The target was acetyl-coenzyme A synthetase.

Target sequence: MGRKDDVIKSSGYRIGPFEVESALLEHEAVLEAAITGVPDPIRGQIVKATIVLKAGYLPSDALKREIQNHVKRVTAPYKYPRLIDFTESLPKTASGKIRRAALR

Starting minibinder sequence: SLAEEIRYIRFRIEELKDPKNFEVIKALSSDEKTELVKEMGYLAGLKPGEMKMILRNIESGDRKGLINAFKKILKRKENQ

Predicted complex (target, then binder):
């Protein structure tokens, strides 16, 4: 169960990072994904995804759009990551948990 | 749900009380304004005529008209 302070509040709606992360992991190009909320002047917060791609996939604006459209289709038009960063690895604690604070 | 739709509409009315928040919306491109109104339609359960009214107020820069449009929609939703 997600913690209350992990919830992203966008335009008065609540977005659970797990739902968006699960949708991202369904995409064939996505190896790992972490979801954070970042400030936005229109919506309060927006969804940011930090993504590690599987081997054979290269970062591109076209791939960002493809991933965004996938999340829109499987969740809702307001839940998709408006910001996507591709990275070689996600920052992790000694226990192997993703350090989401480092991704904001 | 109806409760979520009402909460969204109240969020927009409160936001628009500060003219600076409206200036951010006005600064959006035409395509971004259209997408924002489509999003509003989904989140607030708006009728097509209501979406057109909202877009017209955004495009014309009419903050008070936009507030009044959301207030009218809120009244309709609260009477459901």
């Amino acid at each position: 169960m997600g913690r209350k302070d992990d919830v992203i509040k966008s335009s008065g709606y609540r977005i659970g990072p797990f739902e968006v992360e699960s949708a991202l992991l369904e995409h064939e190009a996505v190896l790992e994904a972490a979801i954070t909320g970042v400030p936005d002047p229109i919506r309060g917060q927006i969804v940011k995804a930090t993504i590690v791609l599987k081997a054979g996939y290269l970062p591109s604006d076209a791939l960002k759009r493809e991933i965004q459209n996938h999340v829109k289709r499987v969740t809702a038009p307001y839940k998709y990551p408006r910001l996507i960063d591709f990275t070689e690895s996600l920052p992790k604690t000694a226990s192997g948990k993703i350090r989401r604070a480092a991704l904001r | 749900s109806l409760a979520e739709e009402i909460r969204y509409i109240r969020f927009r009315i409160e936001e628009l009380k500060d003219p600076k928040n409206f200036e951010v919306i006005k600064a959006l491109s035409s395509d971004e304004k259209t997408e924002l109104v489509k999003e509003m339609g989904y989140l607030a359960g708006l009728k097509p005529g209501e979406m057109k009214m909202i877009l017209r107020n955004i495009e014309s820069g009419d903050r008070k008209g936009l507030i009044n449009a959301f207030k009218k929609i809120l009244k309709r939703k609260e009477n459901q």

All structures and binding changes described here came from computational predictions of the interface, not from measurements.

## Candidate 1: E15L

In the binder's first helix, E15 only grazed the target's P41 and I42. With leucine there, the candidate was predicted to bind more tightly and became the working design. L15 settled against target I42, probably suiting that nonpolar side chain better than a carboxylate had. Elsewhere, binder F11 reached target R43, while binder Y42 left target Y78.

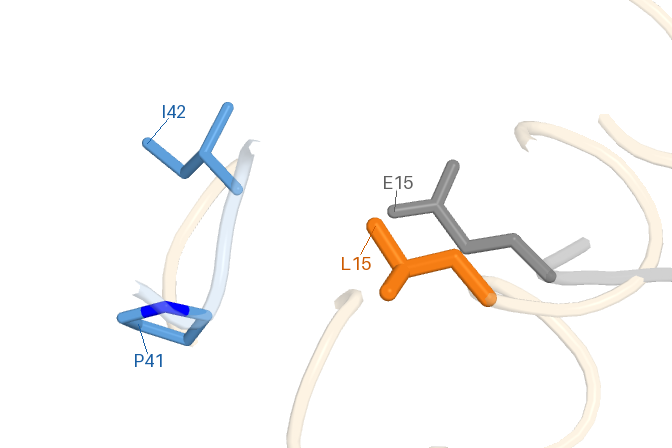
E15L beside target P41 and I42, with the old side chain gray, the new one orange and target residues blue. Dashes in these pictures mark polar contacts in a single prediction; only those that persist from model to model count as bonds in the text.

## Candidate 2: Y42L

Binder Y42, in the third helix, rested on target P77. Replacing it with leucine left predicted binding about the same, and the mutation was not kept. L42 still met the proline, suggesting that this contact needed no aromatic ring.

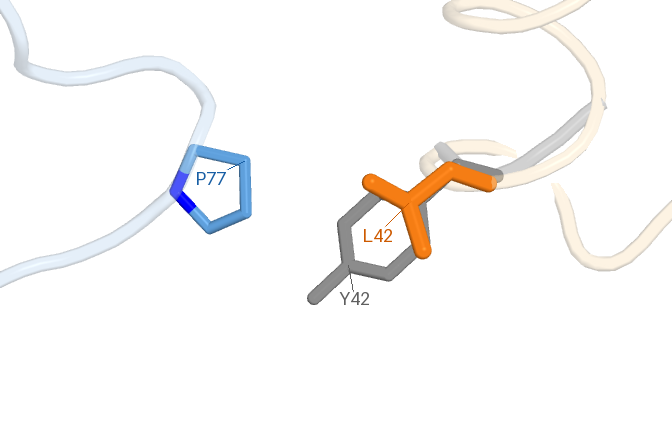
Y42L beside target P77.

## Candidate 3: R12Y/Y42L/N57L

Binder R12 touched target I42 and hydrogen-bonded to its backbone, but lay near the positive charge of target R43. Binder Y42 met target P77, while N57, in the fourth helix, had no lasting contact. This combination was predicted to bind far more weakly and was discarded. No reliable bound structure emerged, and the earlier contacts did not explain the loss.

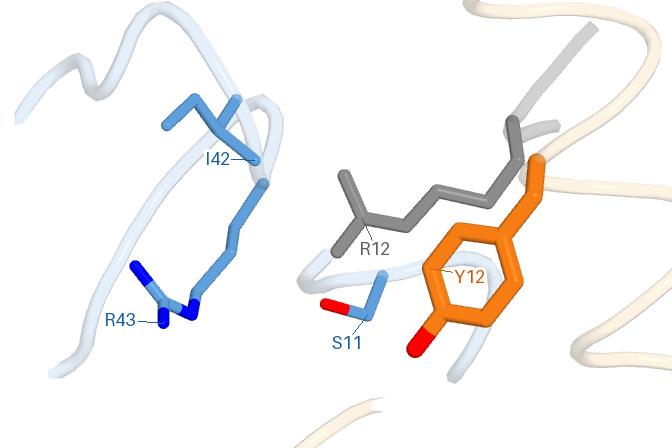
R12Y with target S11, I42 and R43.

## Candidate 4: F11E/L28M/L43E

Binder F11 lay against target S11 and R43, the loop residue L28 against target I42, and L43 against target Y13 and Y78. Predicted to bind more weakly, the candidate was set aside. The binder shifted: E11 held no stable contact, M28 only brushed the target, and E43 moved to target S11 and G12. Putting charges at formerly hydrophobic contacts probably cost more than was gained, despite a new salt bridge from binder E35 to target R82.

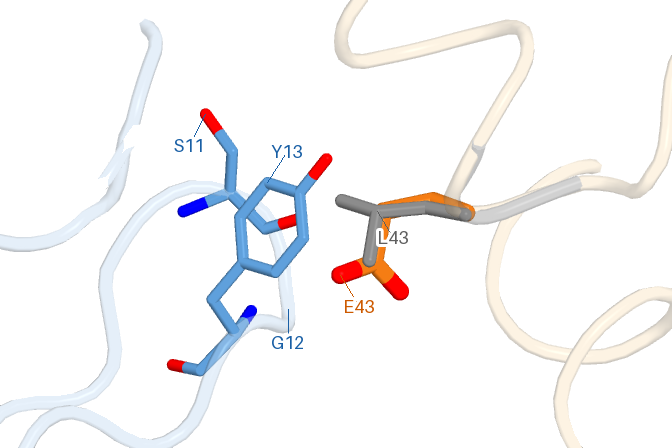
L43E with target S11, G12 and Y13, the old binder superimposed on the new pose.

## Candidate 5: R12Y/L43W/G45A

Binder R12 bonded to the backbone of target I42 near target R43, L43 contacted target Y13 and Y78, and the loop residue G45 had no regular partner. The candidate was predicted to bind more tightly, and all three mutations entered the working design.

Y12 kept the backbone hydrogen bond and added one to target S11. W43 touched both tyrosines and target K79, with a backbone hydrogen bond to Y13, while A45 still lacked a partner. Binder I25 also reached target I42, and binder E35 and E39 met target Y78. Relief of charge repulsion, broader packing or a stiffer loop could each have helped.

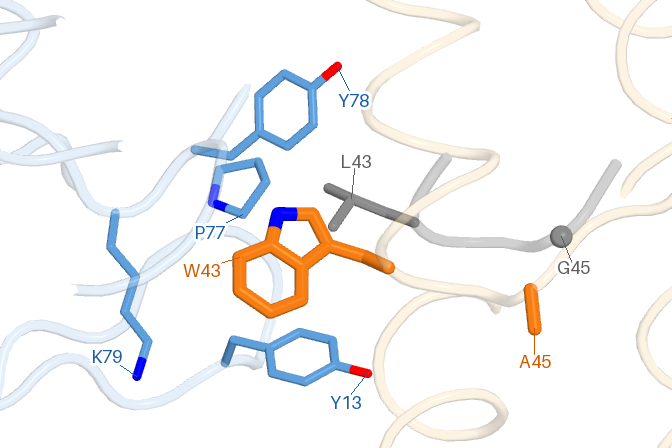
L43W/G45A with target Y13, P77, Y78 and K79.

## Candidate 6: I25L

In the binder's second helix, I25 leaned on target I42. Leucine made no appreciable difference to predicted binding, so isoleucine stayed. L25 made the same contact, as seemed reasonable for a hydrophobic side chain of equal size.

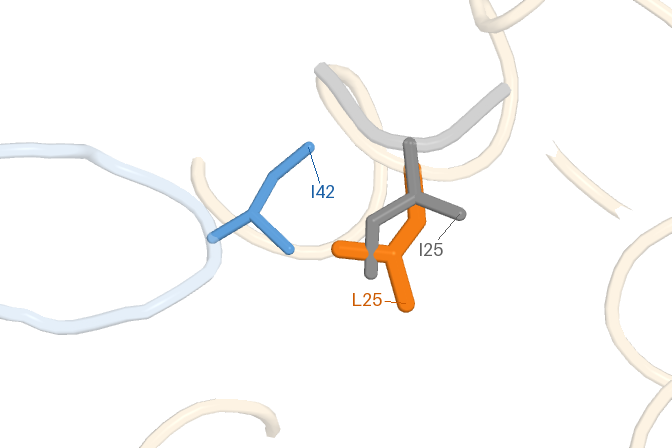
I25L beside target I42.

## Candidate 7: Y12F/E35V/E39D

Binder Y12 hydrogen-bonded to target S11 and I42, E35 did so to target Y78, and E39 formed salt bridges with target R43 and R82. The mutated binder was predicted to bind far more weakly and was dropped. It could not be placed with confidence. Removing hydrogen-bonding groups while shortening the acidic side chain may have undone the polar contacts together.

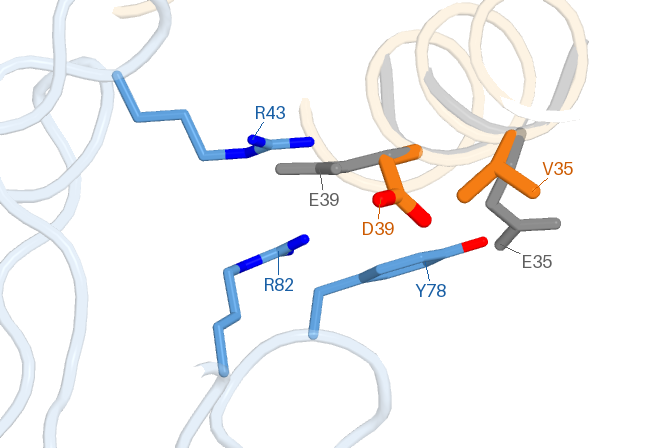
E39D/E35V superimposed on the earlier pose, with target R43, Y78 and R82.

## Candidate 8: L15K

Binder L15 sat against target I42. The lysine version was predicted to bind about as tightly, leaving the working design unchanged. K15 still touched I42 and hydrogen-bonded to the backbone of target P41, while binder Y12 lost its bond to the I42 backbone. Lysine's long hydrocarbon stem probably stood in for leucine.

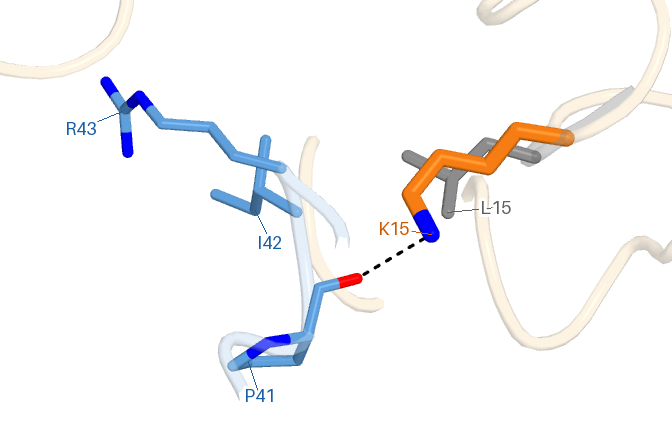
L15K with target P41, I42 and R43.

## Candidate 9: Y42L/W43L/N57L

Binder Y42 covered target P77 and Y78, W43 spanned target Y13, Y78 and K79, and N57 had no persistent contact. This candidate was predicted to bind more tightly and took over as the working design. L42 retained target P77, L43 retained both tyrosines and the backbone hydrogen bond, and L57 found no partner. Binder F11 gained target I42, but hydrogen bonds to target S11 and Y78 disappeared, so the contacts did not readily explain the improvement.

The sequence differed from candidate 3 only by G45A. In this background, alanine therefore mattered greatly to the prediction without a direct contact, perhaps by restraining the binder's loop.

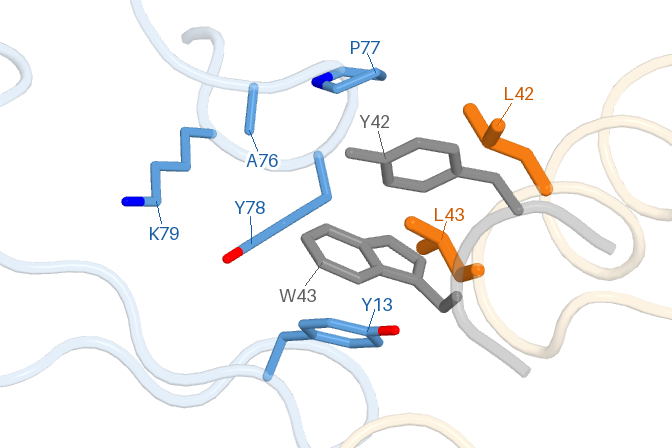
W43L/Y42L with target Y13, A76, P77, Y78 and K79.

## Candidate 10: L15W/V24M/L42V

Binder L15 and V24 both met target I42, V24 also touched target P41, and L42 rested on target P77. The candidate was rejected, being predicted to bind much more weakly. No dependable complex emerged; tryptophan and methionine may have overcrowded the space around I42, or valine may have fallen short of P77.

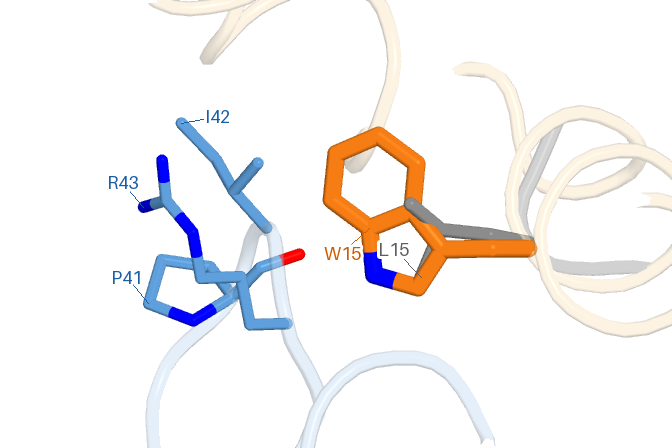
L15W superimposed on the earlier pose, with target P41, I42 and R43.

## Candidate 11: E4R

Early in the binder's first helix, E4 lay against target Y13. With its charge reversed, the binder was predicted to bind more weakly, and glutamate was retained. R4 still touched Y13, so packing did not account for the loss. A positive charge may have been less welcome at this arginine-rich target site.

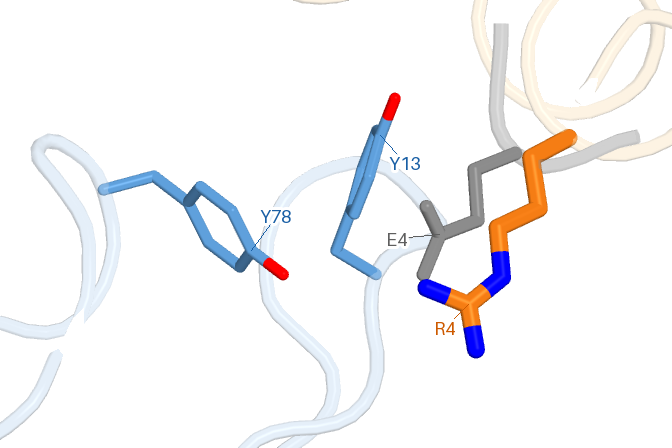
E4R with target Y13 and Y78.

## Candidate 12: F11Y/E39S/L43D

Binder F11 nestled among target S11, I42, R43 and G44, E39 paired with target R43 and R82, and L43 met target Y13 and Y78. Predicted to bind far more weakly, this candidate went no further. Its placement was uncertain. Losing the salt-bridging carboxylate and putting a charge against the tyrosines were both plausible causes.

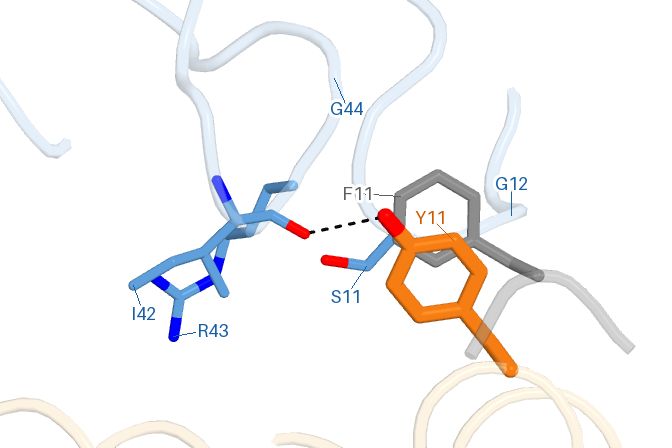
F11Y with target S11, G12, I42, R43 and G44.

## Candidate 13: F11Y/L28F/E39D

Binder F11 and L28 shared target I42 as a partner, and E39 bridged target R43 and R82. Despite its conservative mutations, the candidate was predicted to bind more weakly and was not adopted. Y11 hydrogen-bonded to the target backbone at I42, R43 and G44, F28 still met I42, and D39 preserved the salt bridges. However, binder L36 left I42, and Y12 lost its backbone bond and its contact with target S11. The larger side chains may have displaced useful neighbours.

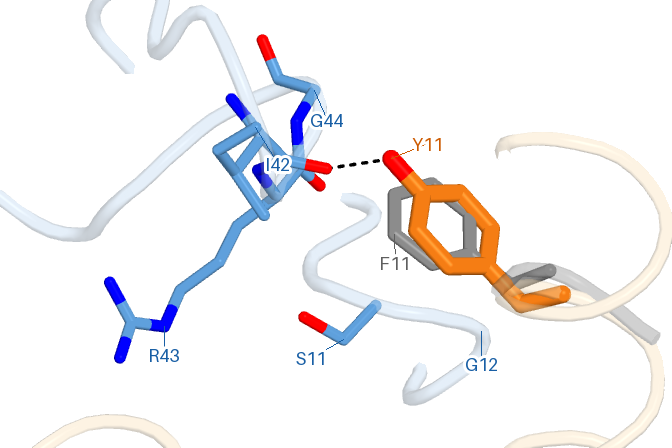
F11Y among target S11, G12, I42, R43 and G44.

## Candidate 14: E5L/N21L/E39T

Binder E5 and N21 only skimmed target Y13 and P41, respectively, whereas E39 engaged target R43 and R82. The working design stood, as this candidate was predicted to bind much more weakly. No convincing bound arrangement was found. Threonine's inability to form salt bridges was the likeliest cause, although it was not tested alone.

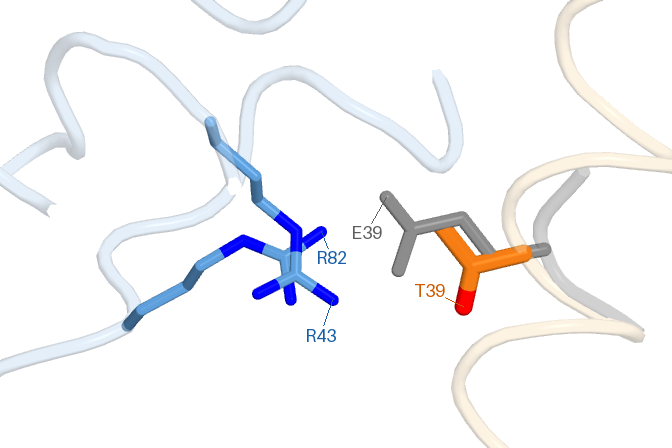
E39T superimposed on the earlier pose, with target R43 and R82.

## Candidate 15: E4I/F11Q/Y12N

Binder E4 touched target Y13, while the rings of F11 and Y12 lay against target S11 and I42. The resulting binder was predicted to bind far more weakly and was discarded. It had no well-defined position on the target, possibly because the smaller polar amides could not replace the aromatic surfaces.

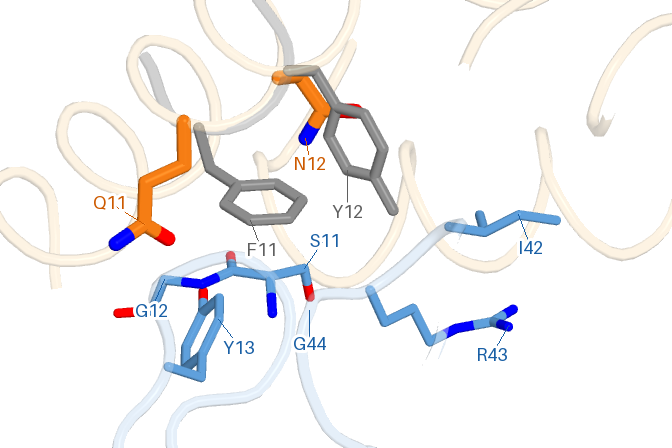
F11Q/Y12N superimposed on the earlier pose, with target S11, G12, Y13, I42, R43 and G44.

## Candidate 16: E5D/Y8R/Y12Q

Binder E5 grazed target Y13, Y8 contacted target S11 and Y13, and Y12 met target S11 and I42. This candidate was predicted to bind much more weakly and was not kept. R8 touched target G12 and hydrogen-bonded to Y13, but D5 and Q12 held no stable contacts, and binder E4, F11 and L42 each lost packing. Removing the rings probably loosened the wider interface.

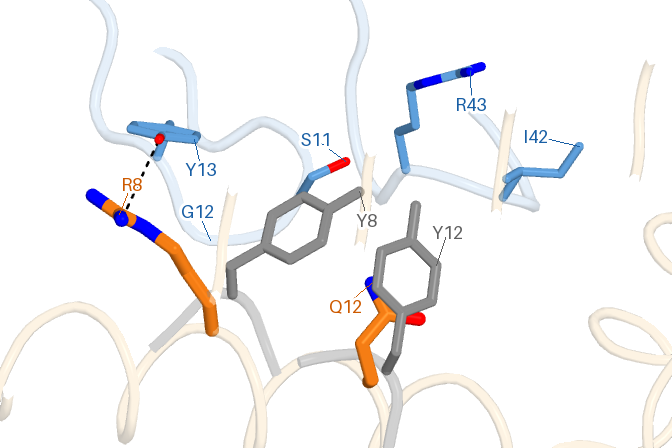
Y8R/Y12Q with target S11, G12, Y13, I42 and R43.

## The final design

Candidate 9 was the best overall. Carrying R12Y/E15L/Y42L/G45A/N57L, it was predicted to bind far more tightly than the starting binder.

Final sequence: SLAEEIRYIRFYIELLKDPKNFEVIKALSSDEKTELVKEMGLLAALKPGEMKMILRLIESGDRKGLINAFKKILKRKENQ

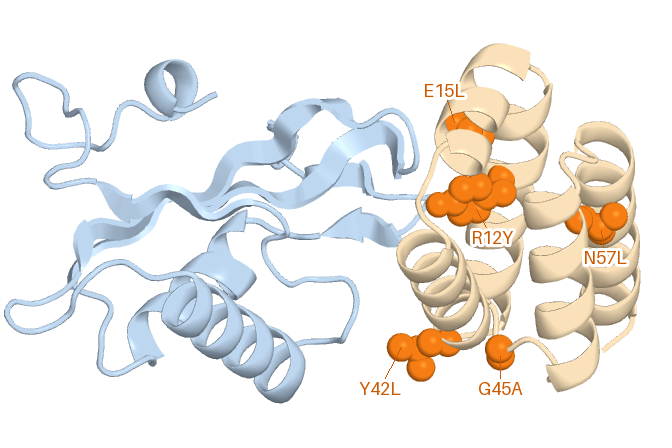
The final complex, with the target pale blue, the binder pale orange and side chains that differ from the start as orange spheres.

The predictions favored surrounding target I42 with aromatic residues at binder positions 11 and 12 and medium-sized aliphatic ones at 15, 24, 25, 28 and 36, although lysine also served at 15. They favored binder E39 opposite target R43 and R82, binder E4 and Y8 against target Y13, and a hydrophobic residue at 43 against target Y13 and Y78. Leucine at binder position 42 sufficed for target P77, and alanine was preferred to glycine at 45.

The changes to avoid, by these predictions, were arginine at binder position 4, acids at 11 or 43, loss of the rings at 8, 11 or 12, shortening or neutralizing E39, and extra bulk in the cluster around target I42. All but the first were inferred from combined mutations, so their individual costs remained uncertain.